Side-chain swaps in a nanobody directed at the molybdopterin synthase sulfur carrier subunit

The target is the molybdopterin synthase sulfur carrier subunit from Bacteroidota: MKILVFGQLTDIFGDSFVRMRDIPDTDTMVKRLEENYPALKKMKYLIAIDKEIVRENTLLSESCEISLLPPFSGG

The starting nanobody, numbered sequentially along its chain, is: DVQLVESGGGLVQPGGSLRLSCAASGFTIGKEPMGWFRQAPGKEREFIGAIMSNSDDTFYAVSVKGRFTISRDNSKNTLYLQMNSLRPEDTAVYYCAAEIPNDENEGDYETYWGQGTLVTVSS

Backbone model:
Amino acid sequence: MKILVFGQLTDIFGDSFVRMRDIPDTDTMVKRLEENYPALKKMKYLIAIDKEIVRENTLLSESCEISLLPPFSGG
Amino acid sequence: DVQLVESGGGLVQPGGSLRLSCAASGFTIGKEPMGWFRQAPGKEREFIGAIMSNSDDTFYAVSVKGRFTISRDNSKNTLYLQMNSLRPEDTAVYYCAAEIPNDENEGDYETYWGQGTLVTVSS
């Protein structure tokens, strides 16, 4: 599955997306992302599934559009 | 200098509509992520939605999806929030925000906020 990345998050991943396999839910996704990209642990970010912000652990399918958005919490 | 100025707030009856504007200066919209937030009295600031740079992708909180629409007009350097089917619980001060890279340090970003515009939904 493809995870789209926006804003300052592209600096962490070095691309506008990340590919991952066999991710059943957003909690698992976050765990694996932070393992592979430790700088992400120091940041807040928003998760969107099919253009809708989710705030709880959400099941993922191959058809989901997954996006990581900047948090607008700096400043 | 980066500045964001919201306008278009006011008093509206339930079921009504308003369009908020966020006039930007000091940077070019469309190159940076921008968003709308609101804060009701006694509550924490709530994310409404965002529009991403270069793609016009928009994202919304569950509470407003289907009722609110974010757009921008690059020729006017202005971000918009169209609010339809307004409810009393939409009463809040609405803020626009932009996340802009810090020129002095690569990888650093700064969030700029407007002063806010009050929307009151009341019969």

No experiment stands behind the structures or binding outcomes described here; all are computed predictions.

The first mutant carries D56G and D57M, and its predicted hold on the target is tighter. In CDR2, D57 forms a salt bridge with target K51, whereas M57 lies against target L4, F6 and K51. Position 56 makes no lasting contact either way. The gain probably comes from covering a nonpolar patch with a flexible side chain, although the swaps are not tested separately. This mutant becomes the parent.

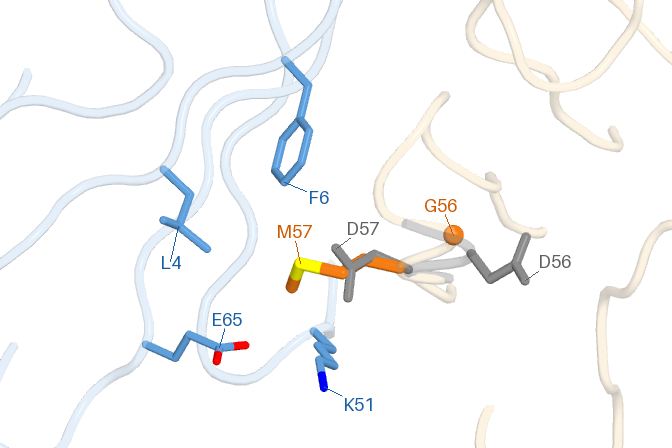
D57M and D56G beside target L4, F6, K51 and E65, with old side chains in gray, new ones in orange and target residues in blue. The close-ups each come from a single predicted structure, whose polar contacts are dashed; the text counts only contacts that most of the models share.

Next come S55V, M57D and E99F, giving a binder predicted to be looser than the parent. The swaps remove the nonpolar contacts of M57 and replace E99, which hydrogen-bonds from CDR3 to target Q8 and rests on P70 and F72. S55 only grazes target F6. The mutant cannot be placed reliably, so either loss may matter.

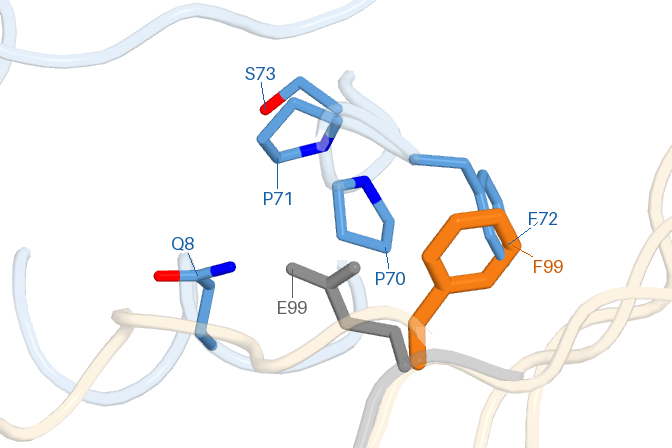
E99F overlaid on the parent's pose, near target Q8, P70 and F72.

With E32Y and E99F, computed binding worsens. E32 in CDR1 has no stable contact, and no dependable complex emerges for the mutant. Phenylalanine cannot keep the hydrogen bond to target Q8, a plausible cost shared with the previous mutant.

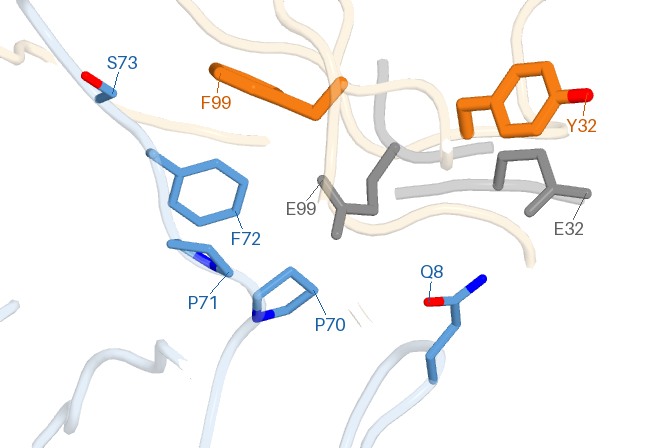
E99F and E32Y, with target Q8 and P70 through S73.

For the P33H and F59Y mutant, predicted affinity falls sharply. In the parent, P33 sits against target P70 and F72, while F59 nestles among target F6, A48, K51, S67 and L69. An added hydroxyl may be hard to accommodate there, but the mutant's position is uncertain and the histidine could also be responsible.

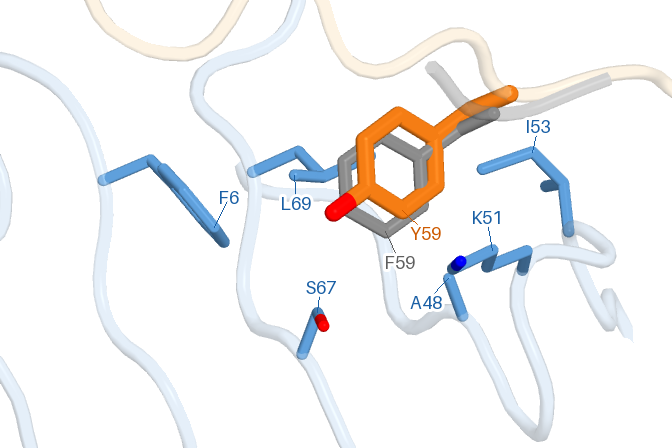
F59Y among target F6, A48, K51, S67 and L69.

When P33Q and M57W are combined, modelled binding suffers badly. Glutamine puts a polar group where proline meets the target rings of P70 and F72, and tryptophan may be too bulky for methionine's place beside target L4 and F6. Without a trustworthy bound structure, both explanations remain inferences.

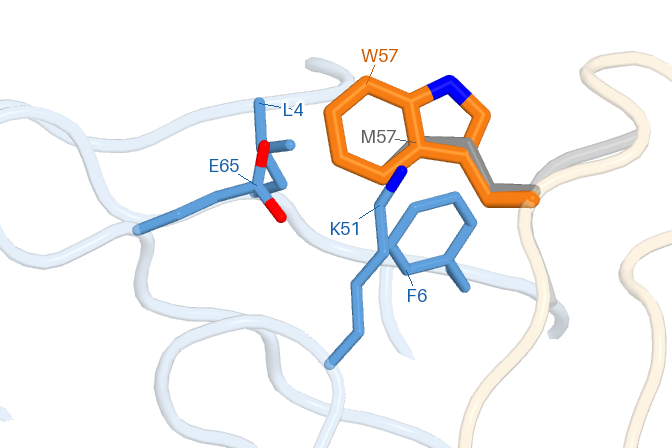
M57W beside target L4, F6, K51 and E65.

The swaps S55V, E99R and D108V tighten the predicted hold. Like glutamate, R99 hydrogen-bonds to target Q8 and contacts F72, but it also bonds to the target backbone at P71 and G74. Arginine's reach and hydrogen-bond donors seem suited to the carbonyls of this tail. Neither valine makes a persistent contact, though indirect contributions remain possible. Elsewhere, P33 gains contact with target G7, and M52 and T111 make new contacts with target F72. All three swaps pass into the new parent.

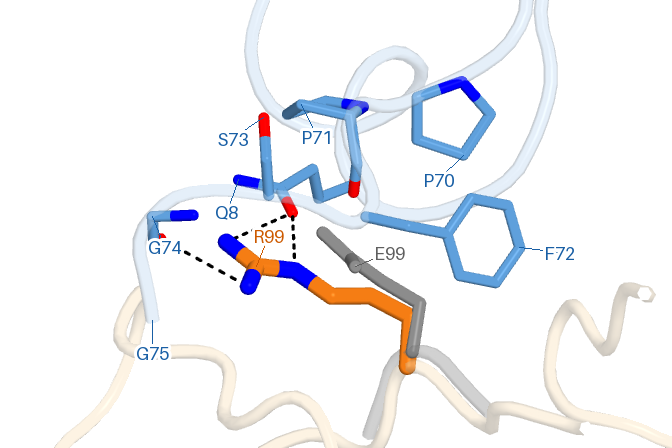
E99R with target Q8 and P70 through G75.

The computed verdict on G35P and F59L is much weaker binding. Leucine offers less surface than F59 to the site around target F6 and L69. G35 scarcely reaches target F72, but proline could distort the binder's strand there. No convincing complex is available to distinguish these effects.

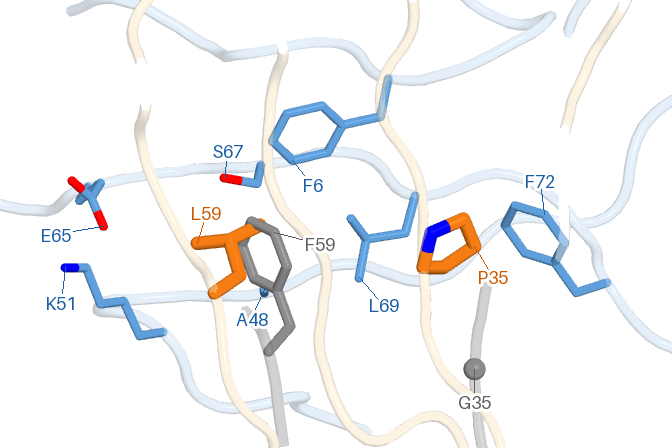
F59L and G35P, with target F6, A48, L69 and F72.

For F59N with T111I, expected affinity drops far below the parent's, and the binding mode is unresolved. Asparagine replaces a well-packed ring with a small polar group. T111 in CDR3 rests on target F72 and hydrogen-bonds to its backbone, an arrangement that the larger, nonpolar isoleucine may upset.

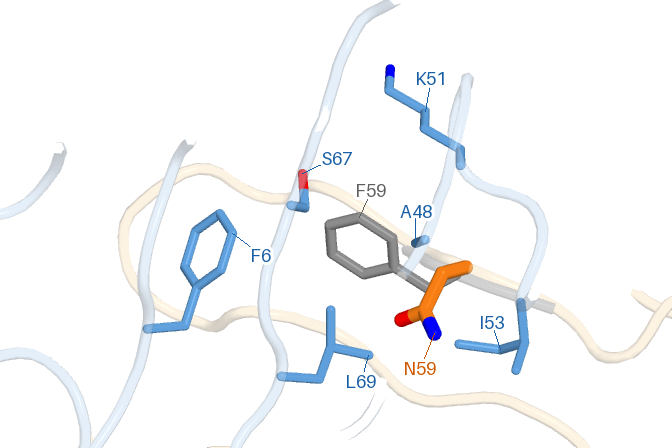
F59N overlaid on the parent's pose, among target F6, A48, K51 and L69.

With V55G and M57D, predicted binding suffers heavily. V55 has no regular partner, whereas M57 covers target L4 and F6. Although the mutant finds no reliable placement, the result agrees with a short, charged side chain being a poor match for that patch.

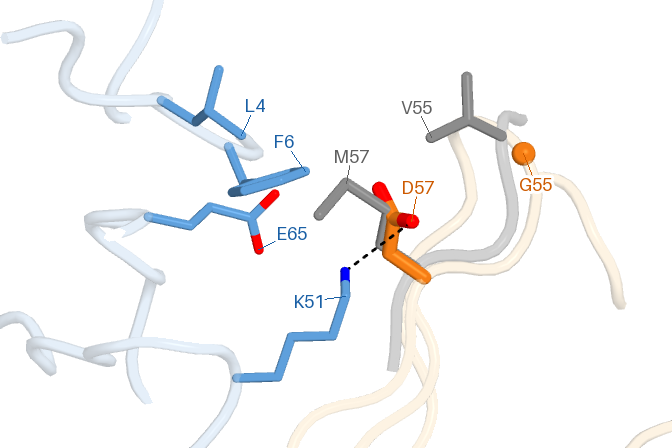
M57D and V55G near target L4, F6, K51 and E65.

Introducing R99T and Y109E makes the modelled hold far looser. T99 still touches target F72 but loses the hydrogen bonds to Q8, P71 and G74. In CDR3, E109 keeps tyrosine's contact with target Q8 but not its hydrogen bond to D11, whose negative charge may repel it. Binder P33 and F47 also lose packing.

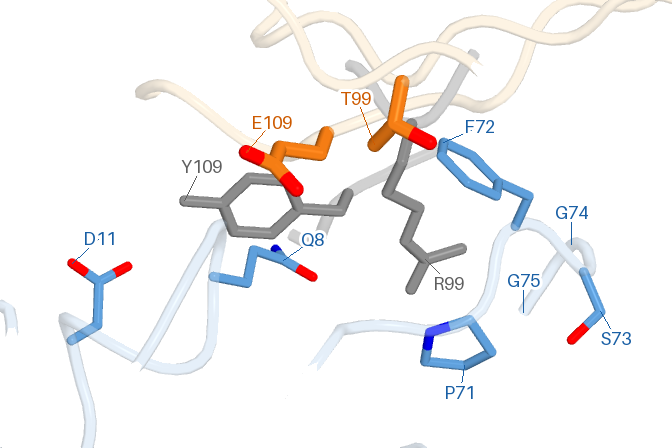
R99T and Y109E, with target Q8, D11 and P71 through G75.

The next mutant pairs T58Q with Y109V and is predicted to bind much more loosely than the parent. T58 merely brushes target K51, so suspicion falls on valine, which cannot reproduce tyrosine's hydrogen bond to target D11. The mutant's own contacts cannot be assigned with confidence.

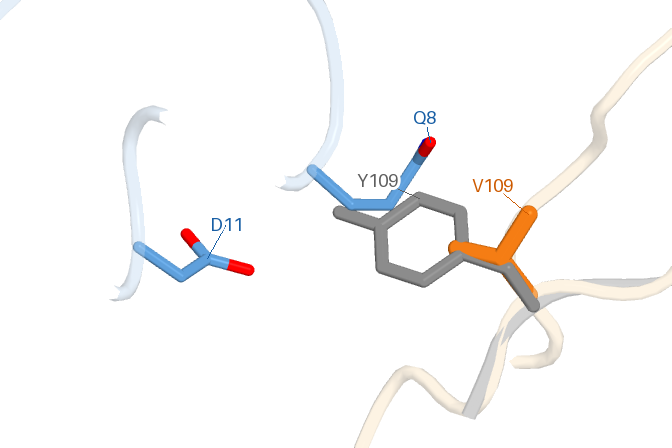
Y109V beside target Q8 and D11.

With S53P and D103P, computed binding improves. S53 in CDR2 only skims target F6, and neither D103 in CDR3 nor either proline engages the target steadily. Binder P33 and M52 even lose their respective contacts with target G7 and F72. The contacts do not explain the gain, though the prolines may stiffen the loops in a useful shape. This mutant becomes the parent.

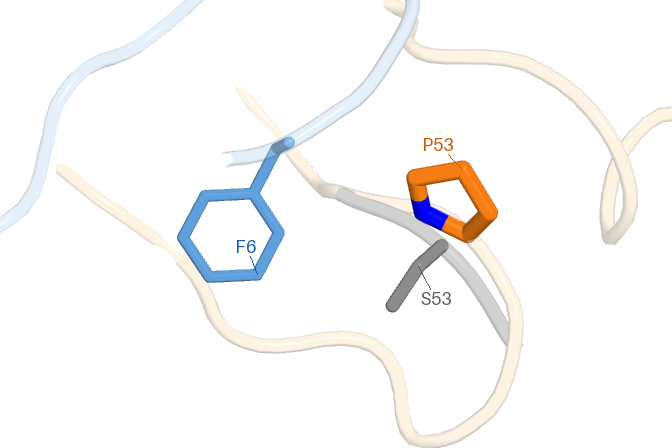
S53P near target F6.

For the A97W and Y109F mutant, predicted affinity falls steeply, leaving no well-defined complex. Phenylalanine keeps the ring of Y109 but lacks the hydroxyl for bonding to target D11. A97 lies at the edge of target F72, where tryptophan could cause crowding, so the hydroxyl alone cannot be blamed.

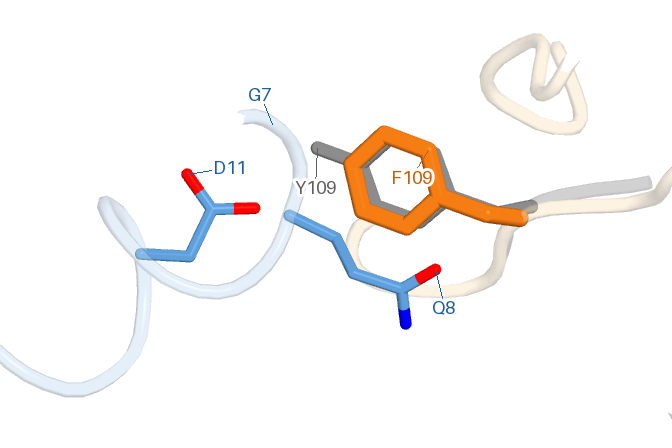
Y109F overlaid on the parent's pose, beside target G7, Q8 and D11.

In the case of T58Y and R99K, modelled binding suffers greatly. Position 58 stays marginal to target K51. K99 keeps the positive charge and the bond to the target P71 backbone but loses the one to Q8, while binder Y109 loses its bond to target D11. Charge alone therefore seems insufficient, and arginine's branched head may be needed to link Q8 with the tail.

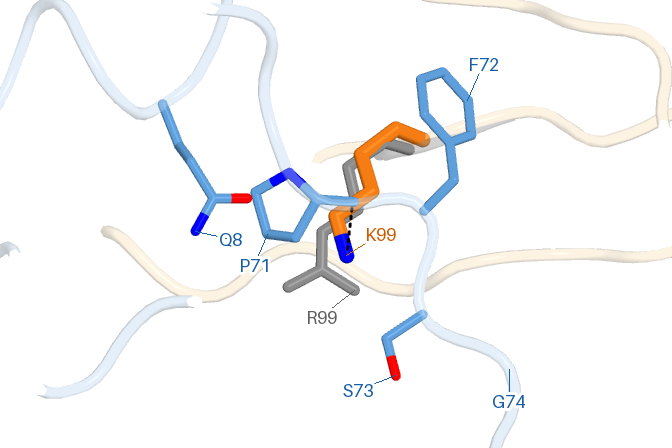
R99K with target Q8 and P71 through G74.

The swaps M34I and M57I greatly loosen the predicted hold. Position 34 remains peripheral to target F72. I57 contacts target F6 and K51 but no longer L4, and binder M52 leaves target P70. A shorter, branched side chain may lack the necessary reach, although M34I could also disturb the binder's core.

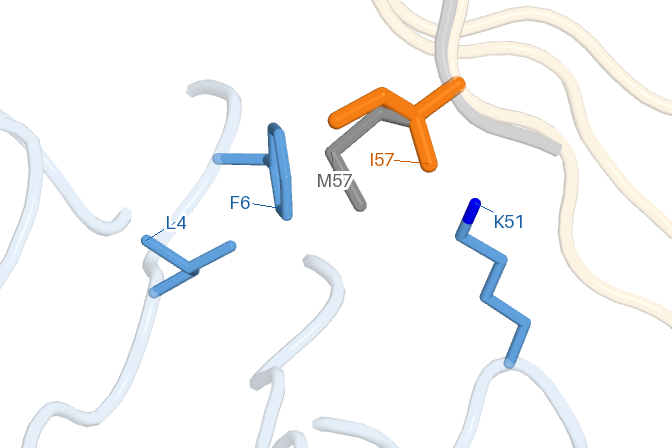
M57I beside target L4, F6 and K51.

Combining P33I with M57E yields a binder expected to be far weaker than the parent. I33 keeps target P70 and adds F72, which binder F47 and A97 now also touch. However, E57 retains only target F6, and contacts elsewhere with target L46, P70 and D11 are lost. Extra packing around target F72 apparently does not compensate.

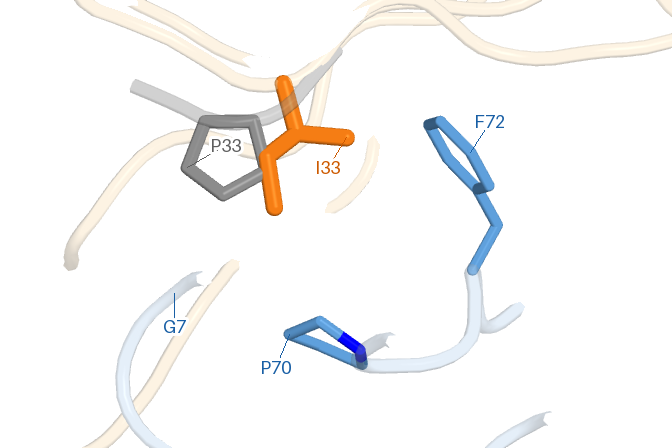
P33I near target G7, P70 and F72.

The computed verdict on M57D, R99F and E104Y is much poorer binding. D57 regains the salt bridge with target K51 but gives up L4, F99 touches target F72 without arginine's hydrogen bonds, and position 104 remains unengaged. The binder shifts, gaining contacts at target F72 and S73 while losing others at L46, P70 and D11. Once more, added packing on the tail seems a poor exchange.

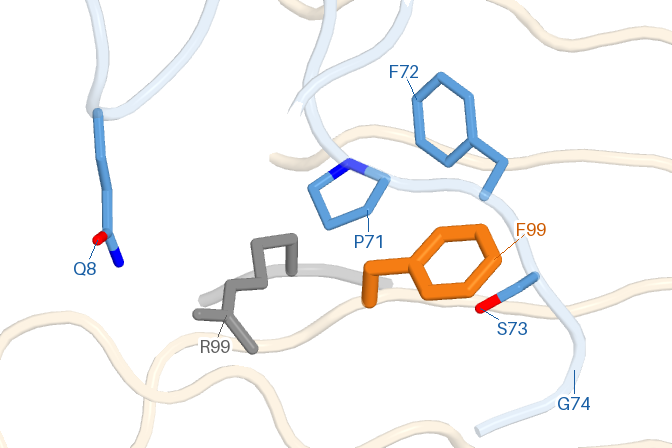
R99F with target Q8 and P71 through G74.

The best design overall carries S53P, S55V, D56G, D57M, E99R, D103P and D108V, and is predicted to bind far better than the start, with a confidently modelled interface. Its sequence is: DVQLVESGGGLVQPGGSLRLSCAASGFTIGKEPMGWFRQAPGKEREFIGAIMPNVGMTFYAVSVKGRFTISRDNSKNTLYLQMNSLRPEDTAVYYCAARIPNPENEGVYETYWGQGTLVTVSS

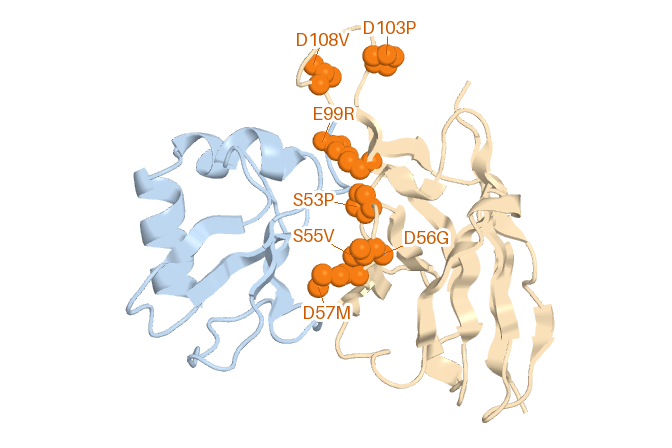
The final complex, with the target in pale blue, the binder in pale orange and side chains that differ from the start as orange spheres.

The predictions favor a binder that covers the target's nonpolar surface and makes specific hydrogen bonds beside it. In CDR2, this means a long, flexible methionine at 57 over target L4 and F6, and phenylalanine at 59 against target F6, A48 and L69. In CDR3, it means arginine at 99 linking target Q8 to the tail backbone, and tyrosine at 109 bonding to target D11. Binder P33 and T111 support these contacts at target P70 and F72. The framework residues F37, F47, Y60, V62 and K65 also line the interface, with Y60 pairing backbone to backbone with target K51 and I53, but alternatives there are untested. Prolines at binder 53 and 103 are favored as a pair without steady contact.

Because every mutant combines swaps, the cautions are less certain than the outcomes. The predictions argue against acidic, branched or bulky residues at binder 57, against replacing P33 or F59, and against giving up the hydrogen bonds of R99 or Y109, even for side chains as similar as lysine and phenylalanine.